The target is a response regulatory domain-containing protein from Jannaschia, possibly just one domain of it.

Target sequence: MIKTSAHAATAPLSDRIARDDRPVVLTVGFTLQRGREATAAWDDFRAEVAQSQAQAVAKMFVLRPAVVLIDLGLTDGSPLAVADFVSFRHPKARVIFVSDTAMFSDGSLFQHCANVHAHVARGMAEPDMVALIAHHAKAELQRR

Starting antibody Fv, numbered sequentially along each chain: VH: EVKLHQSGAELVNPGASVKISCKAPGYNLISGIIEWVKQRPGHGLEWIGEIYPSDGKTNYNEKFKDKATFTADTSSNTAYMQLSSLTSDDSAVYYCAKKGLSYWGQGTTVTVSS VL: DIELTQSPSSMYASLGERVTITCKASQDIDEYLNWFQQKPGKSPKTLIYHADNLKDGVPSRFSGSGSGQDYSLIISSLEFEDMGIYYCLQFYQPTRTFGGGTKLELK

Computed backbone of the complex, before any changes:
């Protein structure tokens, strides 16, 4: 027997916030930092981080990310192997590659992973980056 | 496109070892994952495990942990599975496959003589 | 390990018939399940991934459904080329396991 709605009605506000039903965004090889004047788009998702291929793979067995951002400069593993794993385990997740330049802007990265949805420069302004992330997280959730 | 080509059939003595190759021309092993599968008549398909050549990590089905060993040579674009201490139960067709079992090799028949 | 029980183990069906093959997991696998087809003398190939997604190039007569512990592969109108053995696979846990297979033969 599951707990009744009466229990949920008396739950503290912090318990409701702590359960966080927002779509998960996983960054691999870098950390997404919220600035002091961050936009409201940050409220549309929950950020998680992995520093390596092995950590990303392990986390994706317990997380169900809506969006996975992968640093093409990843040194502990291969960003393409991470994208391959995402395609296997979380086929509806949206992959975004991050690099110093947008060298694959003609869509060539889609040949490596069916779920690659964007390639962005690391220097993209934070509001634009976060808005893009929130857009893809929302789109992934609607396809579930 | 991904095409996986496996080494030819093996007839081996009990107690011996065999090494099956899986060549992946047109698939960059450093960016890929190779999985191995066993098929015996009457026993269906069994997942043996996988290798991530990019960081050298392997995951084995516990049933095969002391039977199979995976390696990869990214310079030759070839993955390997070694089967040790062979018995008649090891007689089967063995497949390599790309991550998610999306593309398969043609299979390698191993026959352990009685 | 998670056990997958396929039903039926074998069946006969007529051309044009709707065919349903089931796969029951020993625990909730949250749609982490793929379906494969193996034609005689050939390697297996993926039909359905993550419970209900049709792989590119697979005919639209194939579909998958299910959640929790109970999953189905459906062929809406059987064609001659659909003969073979069908397998489910769970990848909820790192150790993957296959169902026992369902052999589909023409009546």
């Amino acid at each position: 027997m599951i707990k009744t709605s009466a229990h949920a009605a008396t739950a503290p506000l912090s318990d409701r916030i702590a359960r966080d039903d927002r779509p998960v965004v996983l960054t691999v090889g870098f950390t997404l930092q919220r600035g002091r004047e961050a936009t409201a788009a940050w409220d549309d998702f929950r950020a998680e981080v992995a520093q390596s291929q092995a950590q990303a793979v392990a986390k994706m067995f317990v997380l169900r990310p809506a969006v996975v951002l992968i640093d093409l400069g990843l040194t502990d593993g291969s960003p393409l192997a991470v994208a391959d794993f995402v395609s296997f385990r979380h086929p509806k997740a949206r992959v975004i590659f991050v690099s110093d330049t947008a060298m694959f802007s003609d869509g060539s990265l889609f040949q490596h992973c069916a779920n690659v949805h964007a390639h962005v420069a690391r220097g993209m302004a934070e509001p634009d980056m976060v808005a893009l992330i929130a857009h893809h997280a929302k789109a992934e959730l609607q396809r579930r | 496109e991904v095409k996986l080509h496996q080494s030819g059939a093996e007839l081996v003595n009990p107690g011996a070892s065999v090494k099956i190759s899986c060549k992946a021309p047109g698939y960059n092993l450093i960016s890929g994952i190779i999985e191995w599968v066993k098929q015996r008549p009457g026993h269906g398909l069994e997942w043996i495990g996988e290798i991530y050549p990019s960081d050298g990590k392997t995951n084995y089905n516990e049933k095969f942990k002391d039977k199979a060993t995976f390696t990869a040579d990214t310079s030759s674009n070839t993955a390997y599975m070694q089967l040790s201490s062979l018995t008649s139960d090891d007689s089967a067709v063995y497949y390599c496959a790309k991550k998610g079992l999306s593309y398969w090799g043609q299979g390698t028949t191993v026959t352990v003589s009685s | 390990d998670i056990e997958l029980t396929q039903s039926p183990s074998s069946m006969y069906a007529s051309l044009g018939e709707r065919v349903t093959i089931t796969c029951k997991a020993s625990q909730d696998i949250d749609e982490y399940l793929n379906w494969f087809q193996q034609k005689p003398g050939k390697s297996p190939k993926t039909l359905i991934y993550h419970a209900d997604n049709l792989k590119d190039g697979v005919p639209s007569r194939f579909s998958g459904s299910g959640s929790g512990q109970d999953y189905s592969l459906i062929i809406s109108s059987l064609e001659f080329e659909d003969m073979g053995i069908y397998y489910c696979l769970q990848f909820y846990q790192p150790t993957r396991t296959f169902g026992g297979g369902t052999k589909l033969e023409l009546k």

All structures and outcomes here are computed predictions of the interface, and none has been tested by experiment.

## Heavy-chain Y27F and Y52F

The first variant removes the hydroxyl from two heavy-chain tyrosines. Tyr27 in CDR-H1 only grazes target Asp84, while Tyr52 in CDR-H2 rests against target Val57.

The calculation favors the pair, which becomes the current lead. Phe27 has no lasting contact with the target, but Phe52 keeps target Val57 and also reaches Phe85. A plain aromatic ring probably suits that nonpolar helical surface, although the two mutations are not tested apart.

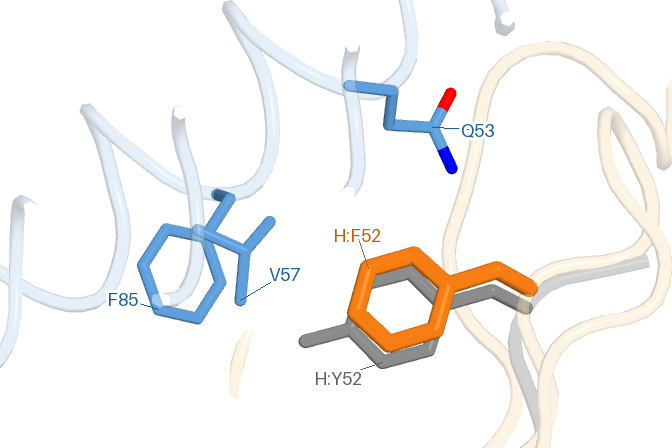
Heavy-chain Y52F beside target Gln53, Val57 and Phe85, with the old side chain gray, the new one orange and target residues blue. In every panel, a dashed line is a polar contact in that particular model; the description keeps to bonds found in a majority of the models.

## Heavy-chain S31D

Heavy-chain Ser31, in CDR-H1, lies against target Leu80 and here becomes aspartate.

This mutation is favored and joins the current lead. Asp31 retains the Leu80 contact, hydrogen-bonds to target Ser78 and makes a backbone-to-backbone hydrogen bond with target Ala81. Heavy-chain Ser54 also settles against target Gly77. A short hydrogen-bond acceptor seems well matched to this spot, where a target loop runs into a helix.

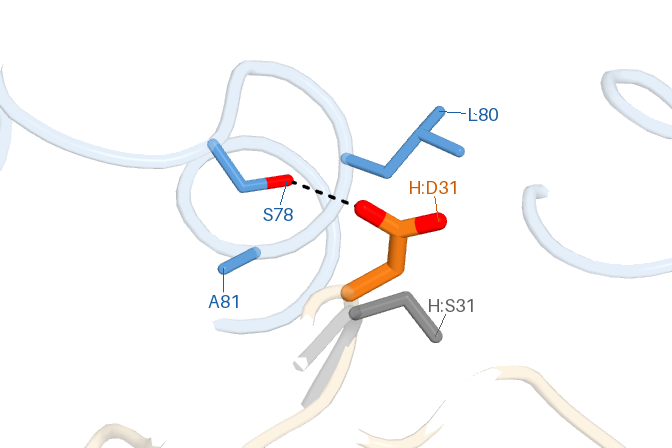
Heavy-chain S31D with target Ser78, Leu80 and Ala81.

## Heavy-chain G32P and light-chain F91Y

Heavy-chain Gly32 brushes target Ala81 and Asp84. Light-chain Phe91, in CDR-L3, sits against target Phe88 and hydrogen-bonds through the backbone to Arg89.

With proline and tyrosine in their places, the variant is strongly disfavored. Tyr91 keeps the old interactions and leans on target Arg89 too, while Pro32 just skims Asp84. Heavy-chain Ser54 loses target Gly77, and heavy-chain Lys98 loses its salt bridge to target Asp84. Proline may strain CDR-H1, or the added hydroxyl may fit poorly; the pairing leaves the cause open.

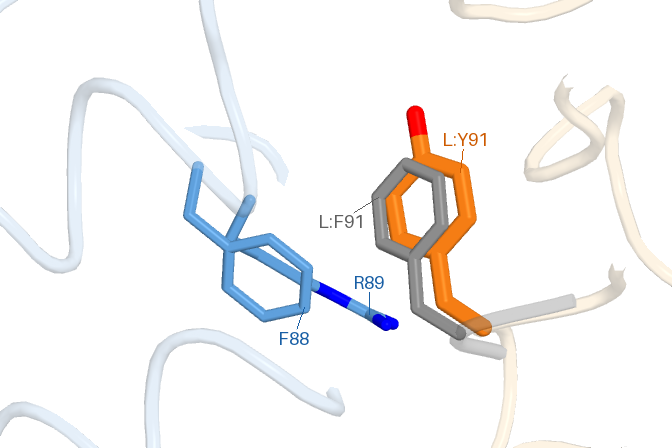
Light-chain F91Y with target Phe88 and Arg89.

## Heavy-chain F27V and light-chain Y32R

Heavy-chain Phe27, which in the current lead lightly touches target His112, shrinks to valine. Light-chain Tyr32, lying across target Arg89 and His90 from CDR-L1, becomes arginine.

The calculation disfavors this combination. Val27 makes no steady contact, and the heavy-chain Lys98 salt bridge is gone. Arg32 stays against target Arg89 and hydrogen-bonds to His90, but its positive charge sits close to both Arg64 and Arg89 of the target. Repulsion is a plausible cost, though the valine may contribute.

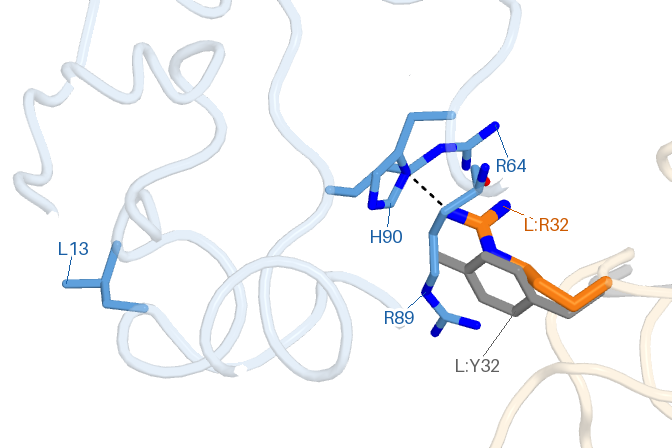
Light-chain Y32R among target Leu13, Arg64, Arg89 and His90.

## Heavy-chain D31G and light-chain D28G

Two aspartates become glycine. Heavy-chain Asp31 engages target Ser78, Leu80 and Ala81, whereas light-chain Asp28 in CDR-L1 has no regular partner on the target.

The variant is disfavored relative to the current lead. Gly31 gives up the hydrogen bonds and only brushes the site, and heavy-chain Ser54 slips off target Gly77. Light-chain Gly28 remains out of contact, so the heavy-chain mutation is the likelier cause.

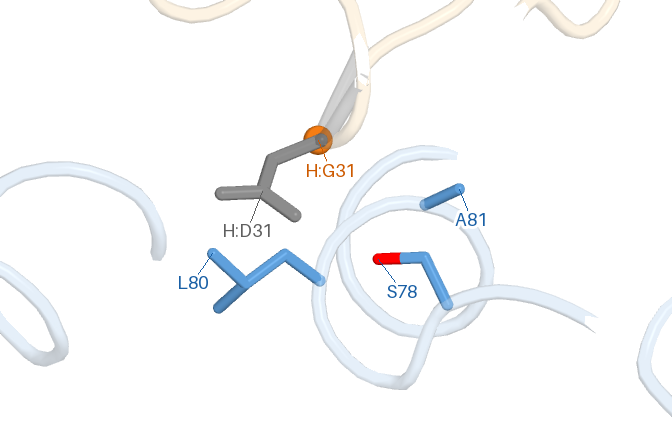
Heavy-chain D31G with target Ser78, Leu80 and Ala81.

## Heavy-chain I30K

Lysine replaces heavy-chain Ile30, a CDR-H1 residue in glancing contact with target Ser78 and Ala81.

The calculation has no real preference, and the current lead stands. Lys30 touches the same residues just as faintly. This side chain is probably too peripheral for the swap from hydrophobic to charged to matter.

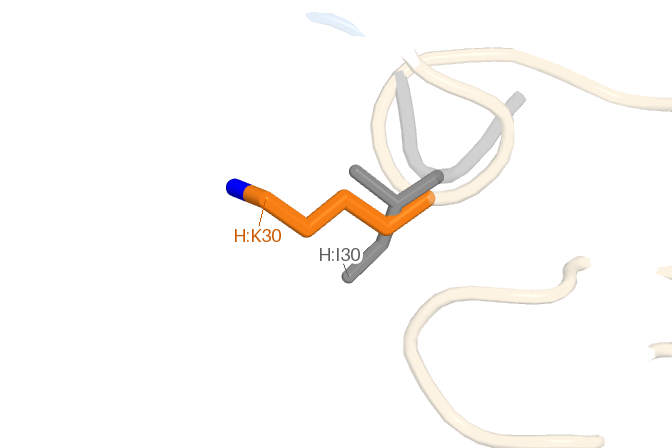
Heavy-chain I30K, with no target residue close enough to be drawn.

## Heavy-chain G100P

Heavy-chain Gly100, in CDR-H3, makes only slight contact with target Phe88 and is changed to proline.

This mutation is heavily disfavored. Pro100 actually sits more fully against Phe88, so the contacts do not explain the result. Glycine can adopt backbone angles that proline cannot, and the loop may depend on that freedom.

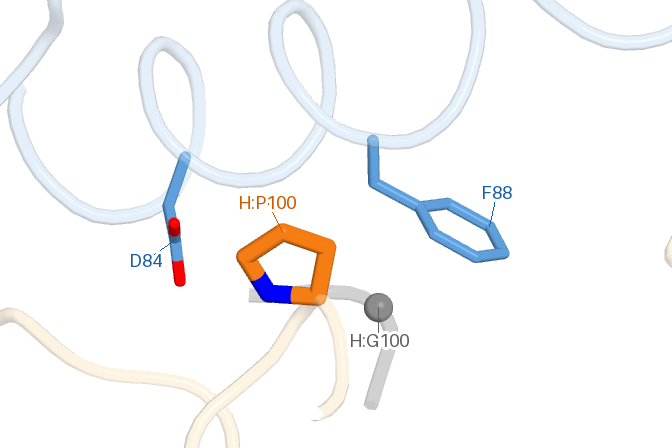
Heavy-chain G100P near target Asp84 and Phe88.

## Heavy-chain L101F

Next along CDR-H3, heavy-chain Leu101 has no consistent target contact and becomes phenylalanine.

The variant is neither favored nor disfavored, so leucine stays. Phe101 reaches target Phe88, but light-chain Arg96 loses its own contact with that ring, and the heavy-chain Lys98 salt bridge drops out. The gain and the losses may simply cancel.

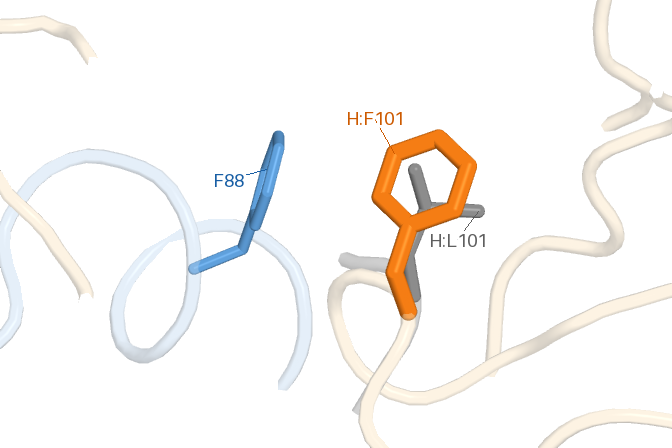
Heavy-chain L101F with target Phe88.

## Heavy-chain S54K

Heavy-chain Ser54, in CDR-H2, hydrogen-bonds to target Gln53 and nestles against the target loop at Gly77 and Ser78. Here it is lengthened to lysine.

The calculation disfavors the mutation. Lys54 stays on the loop but trades the Gln53 hydrogen bond for one to the Gly77 backbone. Heavy-chain Phe52 and Lys57 pick up target Gln53 and Ala54, respectively, while heavy-chain Asp55 ends up near the like-charged target Asp76. The lost bond and this repulsion probably outweigh the added contacts.

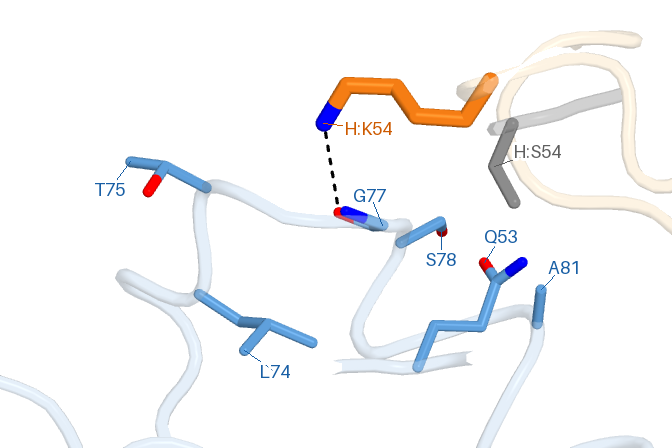
Heavy-chain S54K with target Gln53, Gly77, Ser78 and neighboring residues.

## Heavy-chain D31L

Heavy-chain Asp31, with its hydrogen bonds to target Ser78 and Ala81 and its contact with Leu80, is exchanged for the similarly shaped but nonpolar leucine.

Leucine is disfavored here. It keeps only Leu80, heavy-chain Ser54 leaves target Gly77 and Ser78, and the heavy-chain Lys98 salt bridge is lost. New contacts from heavy-chain Asp55 and Lys57 to target Gln53 and Ala54 do not compensate. Together with serine and glycine, this suggests that aspartate's advantage lies in hydrogen bonding rather than bulk.

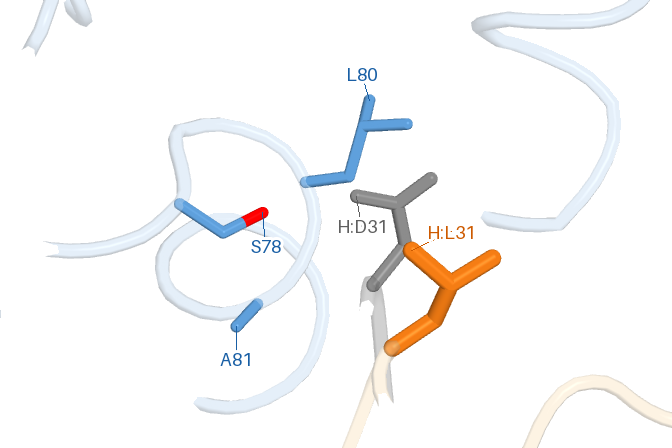
Heavy-chain D31L with target Ser78, Leu80 and Ala81.

## Heavy-chain D55V

Valine takes the place of heavy-chain Asp55, the CDR-H2 residue that joins Ser54 in hydrogen-bonding to target Gln53.

The calculation disfavors this by a wide margin. Val55 makes only passing contact with target Gln53 and Gly77, and heavy-chain Ser54 loses Gly77 as well. A branched nonpolar side chain cannot accept the hydrogen bond, which may help position the tip of the loop.

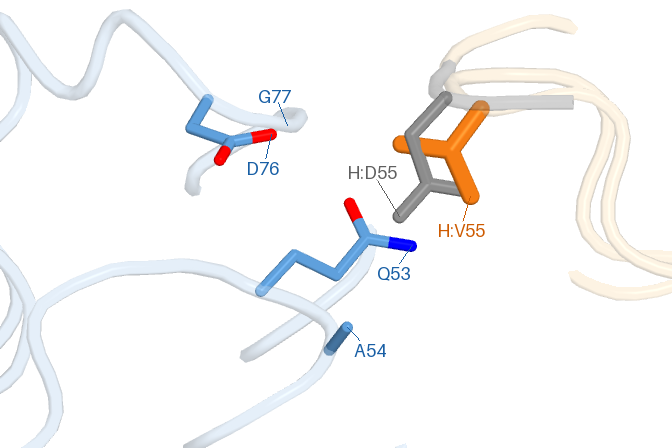
Heavy-chain D55V with target Gln53, Ala54, Asp76 and Gly77.

## Heavy-chain S54H and light-chain N53K

Heavy-chain Ser54, bonded to target Gln53 and touching Gly77 and Ser78, becomes histidine. Light-chain Asn53 in CDR-L2, which grazes target Lys92, becomes lysine.

Together they are disfavored. His54 keeps the loop contacts but lacks the Gln53 hydrogen bond, and light-chain Lys53 has no stable target contact. Both larger residues tried at heavy-chain position 54 lose that bond, which points to a need for a small polar side chain, though the light-chain mutation may share the cost here.

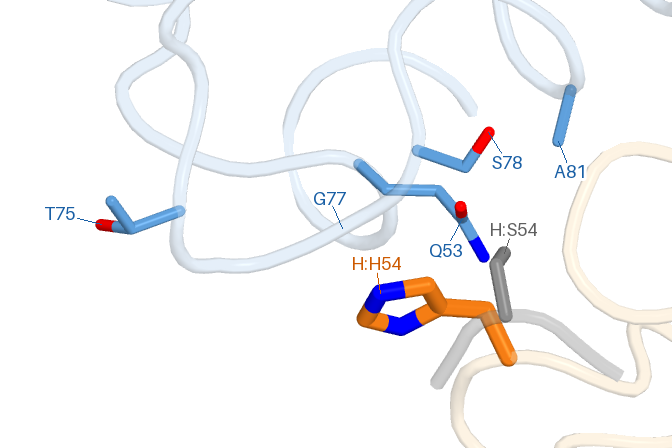
Heavy-chain S54H with target Gln53, Gly77, Ser78 and neighboring residues.

## Heavy-chain F27W and light-chain N53S

These mutations fall at the rim of the interface, where heavy-chain Phe27 skims target His112 and light-chain Asn53 skims target Lys92.

The calculation is essentially indifferent, and neither is carried forward. Neither Trp27 nor Ser53 holds on to the target. The salt bridge from heavy-chain Lys98 to target Asp84 disappears again without an evident penalty, so its loss alone is a weak explanation for the earlier setbacks.

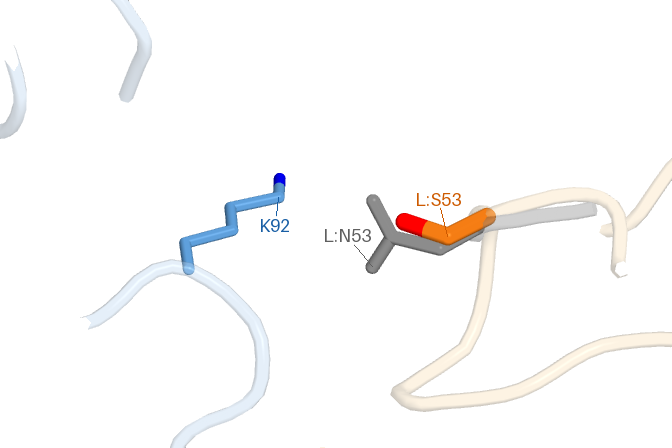
Light-chain N53S near target Lys92.

## Light-chain H50E and F91I

Light-chain His50, in CDR-L2, rests on target Pro91. Light-chain Phe91 contacts target Phe88 and makes the backbone hydrogen bond to Arg89.

Glutamate and isoleucine at these positions come out about level with the current lead, which is retained. Glu50 keeps target Pro91 and adds a salt bridge to Arg64. Ile91 keeps target Phe88 but loses the backbone bond, while light-chain Tyr32 gains a hydrogen bond to target Arg89. These effects may offset each other, or each may be small.

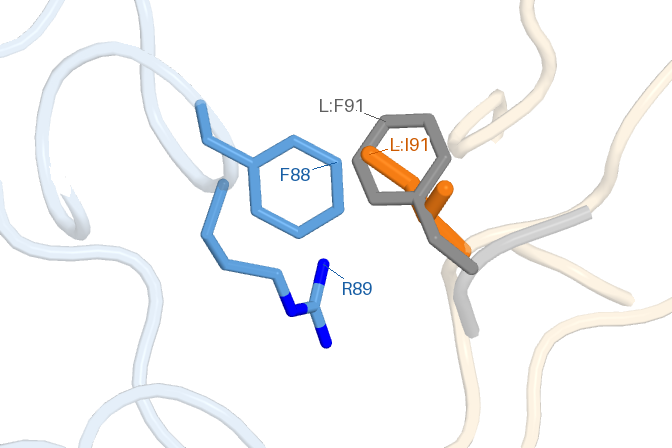
Light-chain F91I with target Phe88 and Arg89.

## Heavy-chain D55Q

Heavy-chain Asp55, the hydrogen-bond partner of target Gln53, is now changed to the longer, neutral glutamine.

This variant is sharply disfavored. Gln55 hydrogen-bonds to target Asp76 instead and lies against Gly77, while heavy-chain Ser54 loses both Gly77 and Ser78. Polarity alone is apparently not enough. Valine and glutamine both forfeit the Gln53 bond and disturb Ser54, suggesting that aspartate's reach and charge suit this arrangement of CDR-H2.

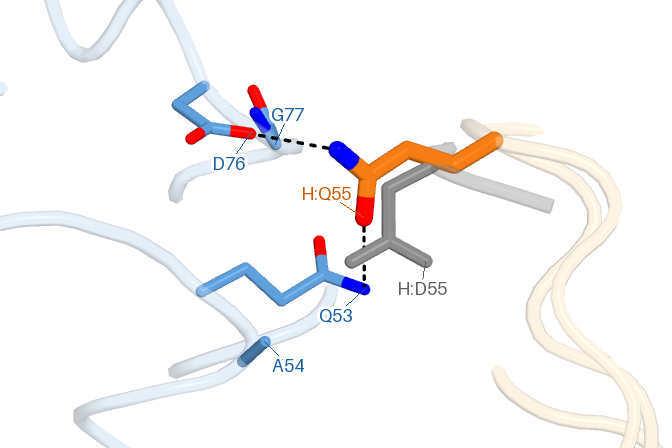
Heavy-chain D55Q with target Gln53, Ala54, Asp76 and Gly77.

## Heavy-chain K99L

In the current lead, heavy-chain Lys99 of CDR-H3 lies against target Asp84 without forming a salt bridge. It is replaced by leucine.

The calculation favors the mutation, and it enters the current lead. Leu99 keeps Asp84 and adds target Phe85 and Phe88 on the same helix. A branched hydrocarbon probably fills the space by these rings better, and it avoids holding a charge beside them.

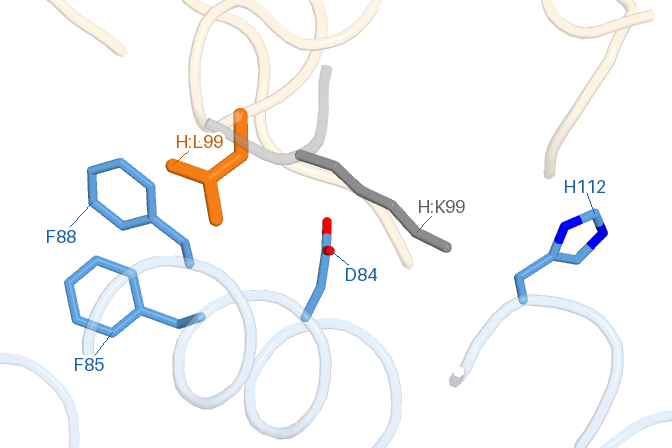
Heavy-chain K99L with target Asp84, Phe85, Phe88 and His112.

## Heavy-chain D31S and F52Q

Heavy-chain Asp31, which engages target Ser78, Leu80 and Ala81, reverts to serine. Heavy-chain Phe52, which covers target Val57 and Phe85, becomes glutamine.

The pair is strongly disfavored and is not kept. The complex cannot be modelled with confidence, so no new contacts can be assigned. Serine was already less favored at position 31, and a polar amide probably suits the hydrophobic patch poorly, but their shares cannot be separated.

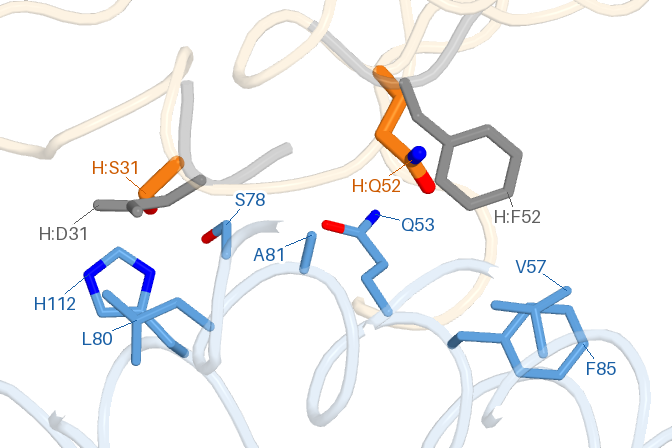
Heavy-chain D31S and F52Q with target Val57, Ser78, Leu80, Ala81, Phe85 and nearby residues.

## What the predictions favor for this target

The best design overall carries heavy-chain Y27F, S31D, Y52F and K99L, with the light chain unchanged. It is strongly favored over the starting antibody, and its interface is predicted with confidence.

Final sequence: VH: EVKLHQSGAELVNPGASVKISCKAPGFNLIDGIIEWVKQRPGHGLEWIGEIFPSDGKTNYNEKFKDKATFTADTSSNTAYMQLSSLTSDDSAVYYCAKLGLSYWGQGTTVTVSS VL: DIELTQSPSSMYASLGERVTITCKASQDIDEYLNWFQQKPGKSPKTLIYHADNLKDGVPSRFSGSGSGQDYSLIISSLEFEDMGIYYCLQFYQPTRTFGGGTKLELK

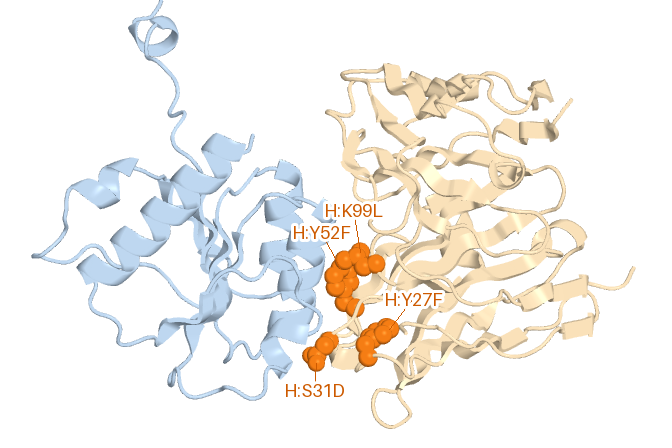
The whole final complex, with the target pale blue, the binder pale orange and side chains that differ from the start as orange spheres.

On the target's helical face, the predictions favor nonpolar side chains. Heavy-chain Phe52 covers target Val57 and Phe85, heavy-chain Ile33 meets target Ala81 and Phe85, and heavy-chain Leu99 lies against target Phe85 and Phe88. Light-chain Pro94 extends the patch to target Phe61, and light-chain Phe91 and Arg96 flank target Phe88.

Beside that face, they favor short polar residues: heavy-chain Asp31 for target Ser78 and Ala81, and heavy-chain Ser54 and Asp55 for target Gln53. Position 55 is especially sensitive. Heavy-chain Lys98 pairs with target Asp84, though some variants lose that bridge at no clear cost.

The light chain holds the end of the helix, with Tyr32 against target Arg89, backbone hydrogen bonds to that arginine involving His50, Phe91 and Tyr92, and Tyr49 and His50 on target Pro91.

The predictions argue against proline at heavy-chain position 100, nonpolar or longer replacements for the short polar residues and, less certainly, proline at heavy-chain position 32 or positive charge near target Arg64 and Arg89. An added contact is not enough by itself, especially when it displaces an existing one.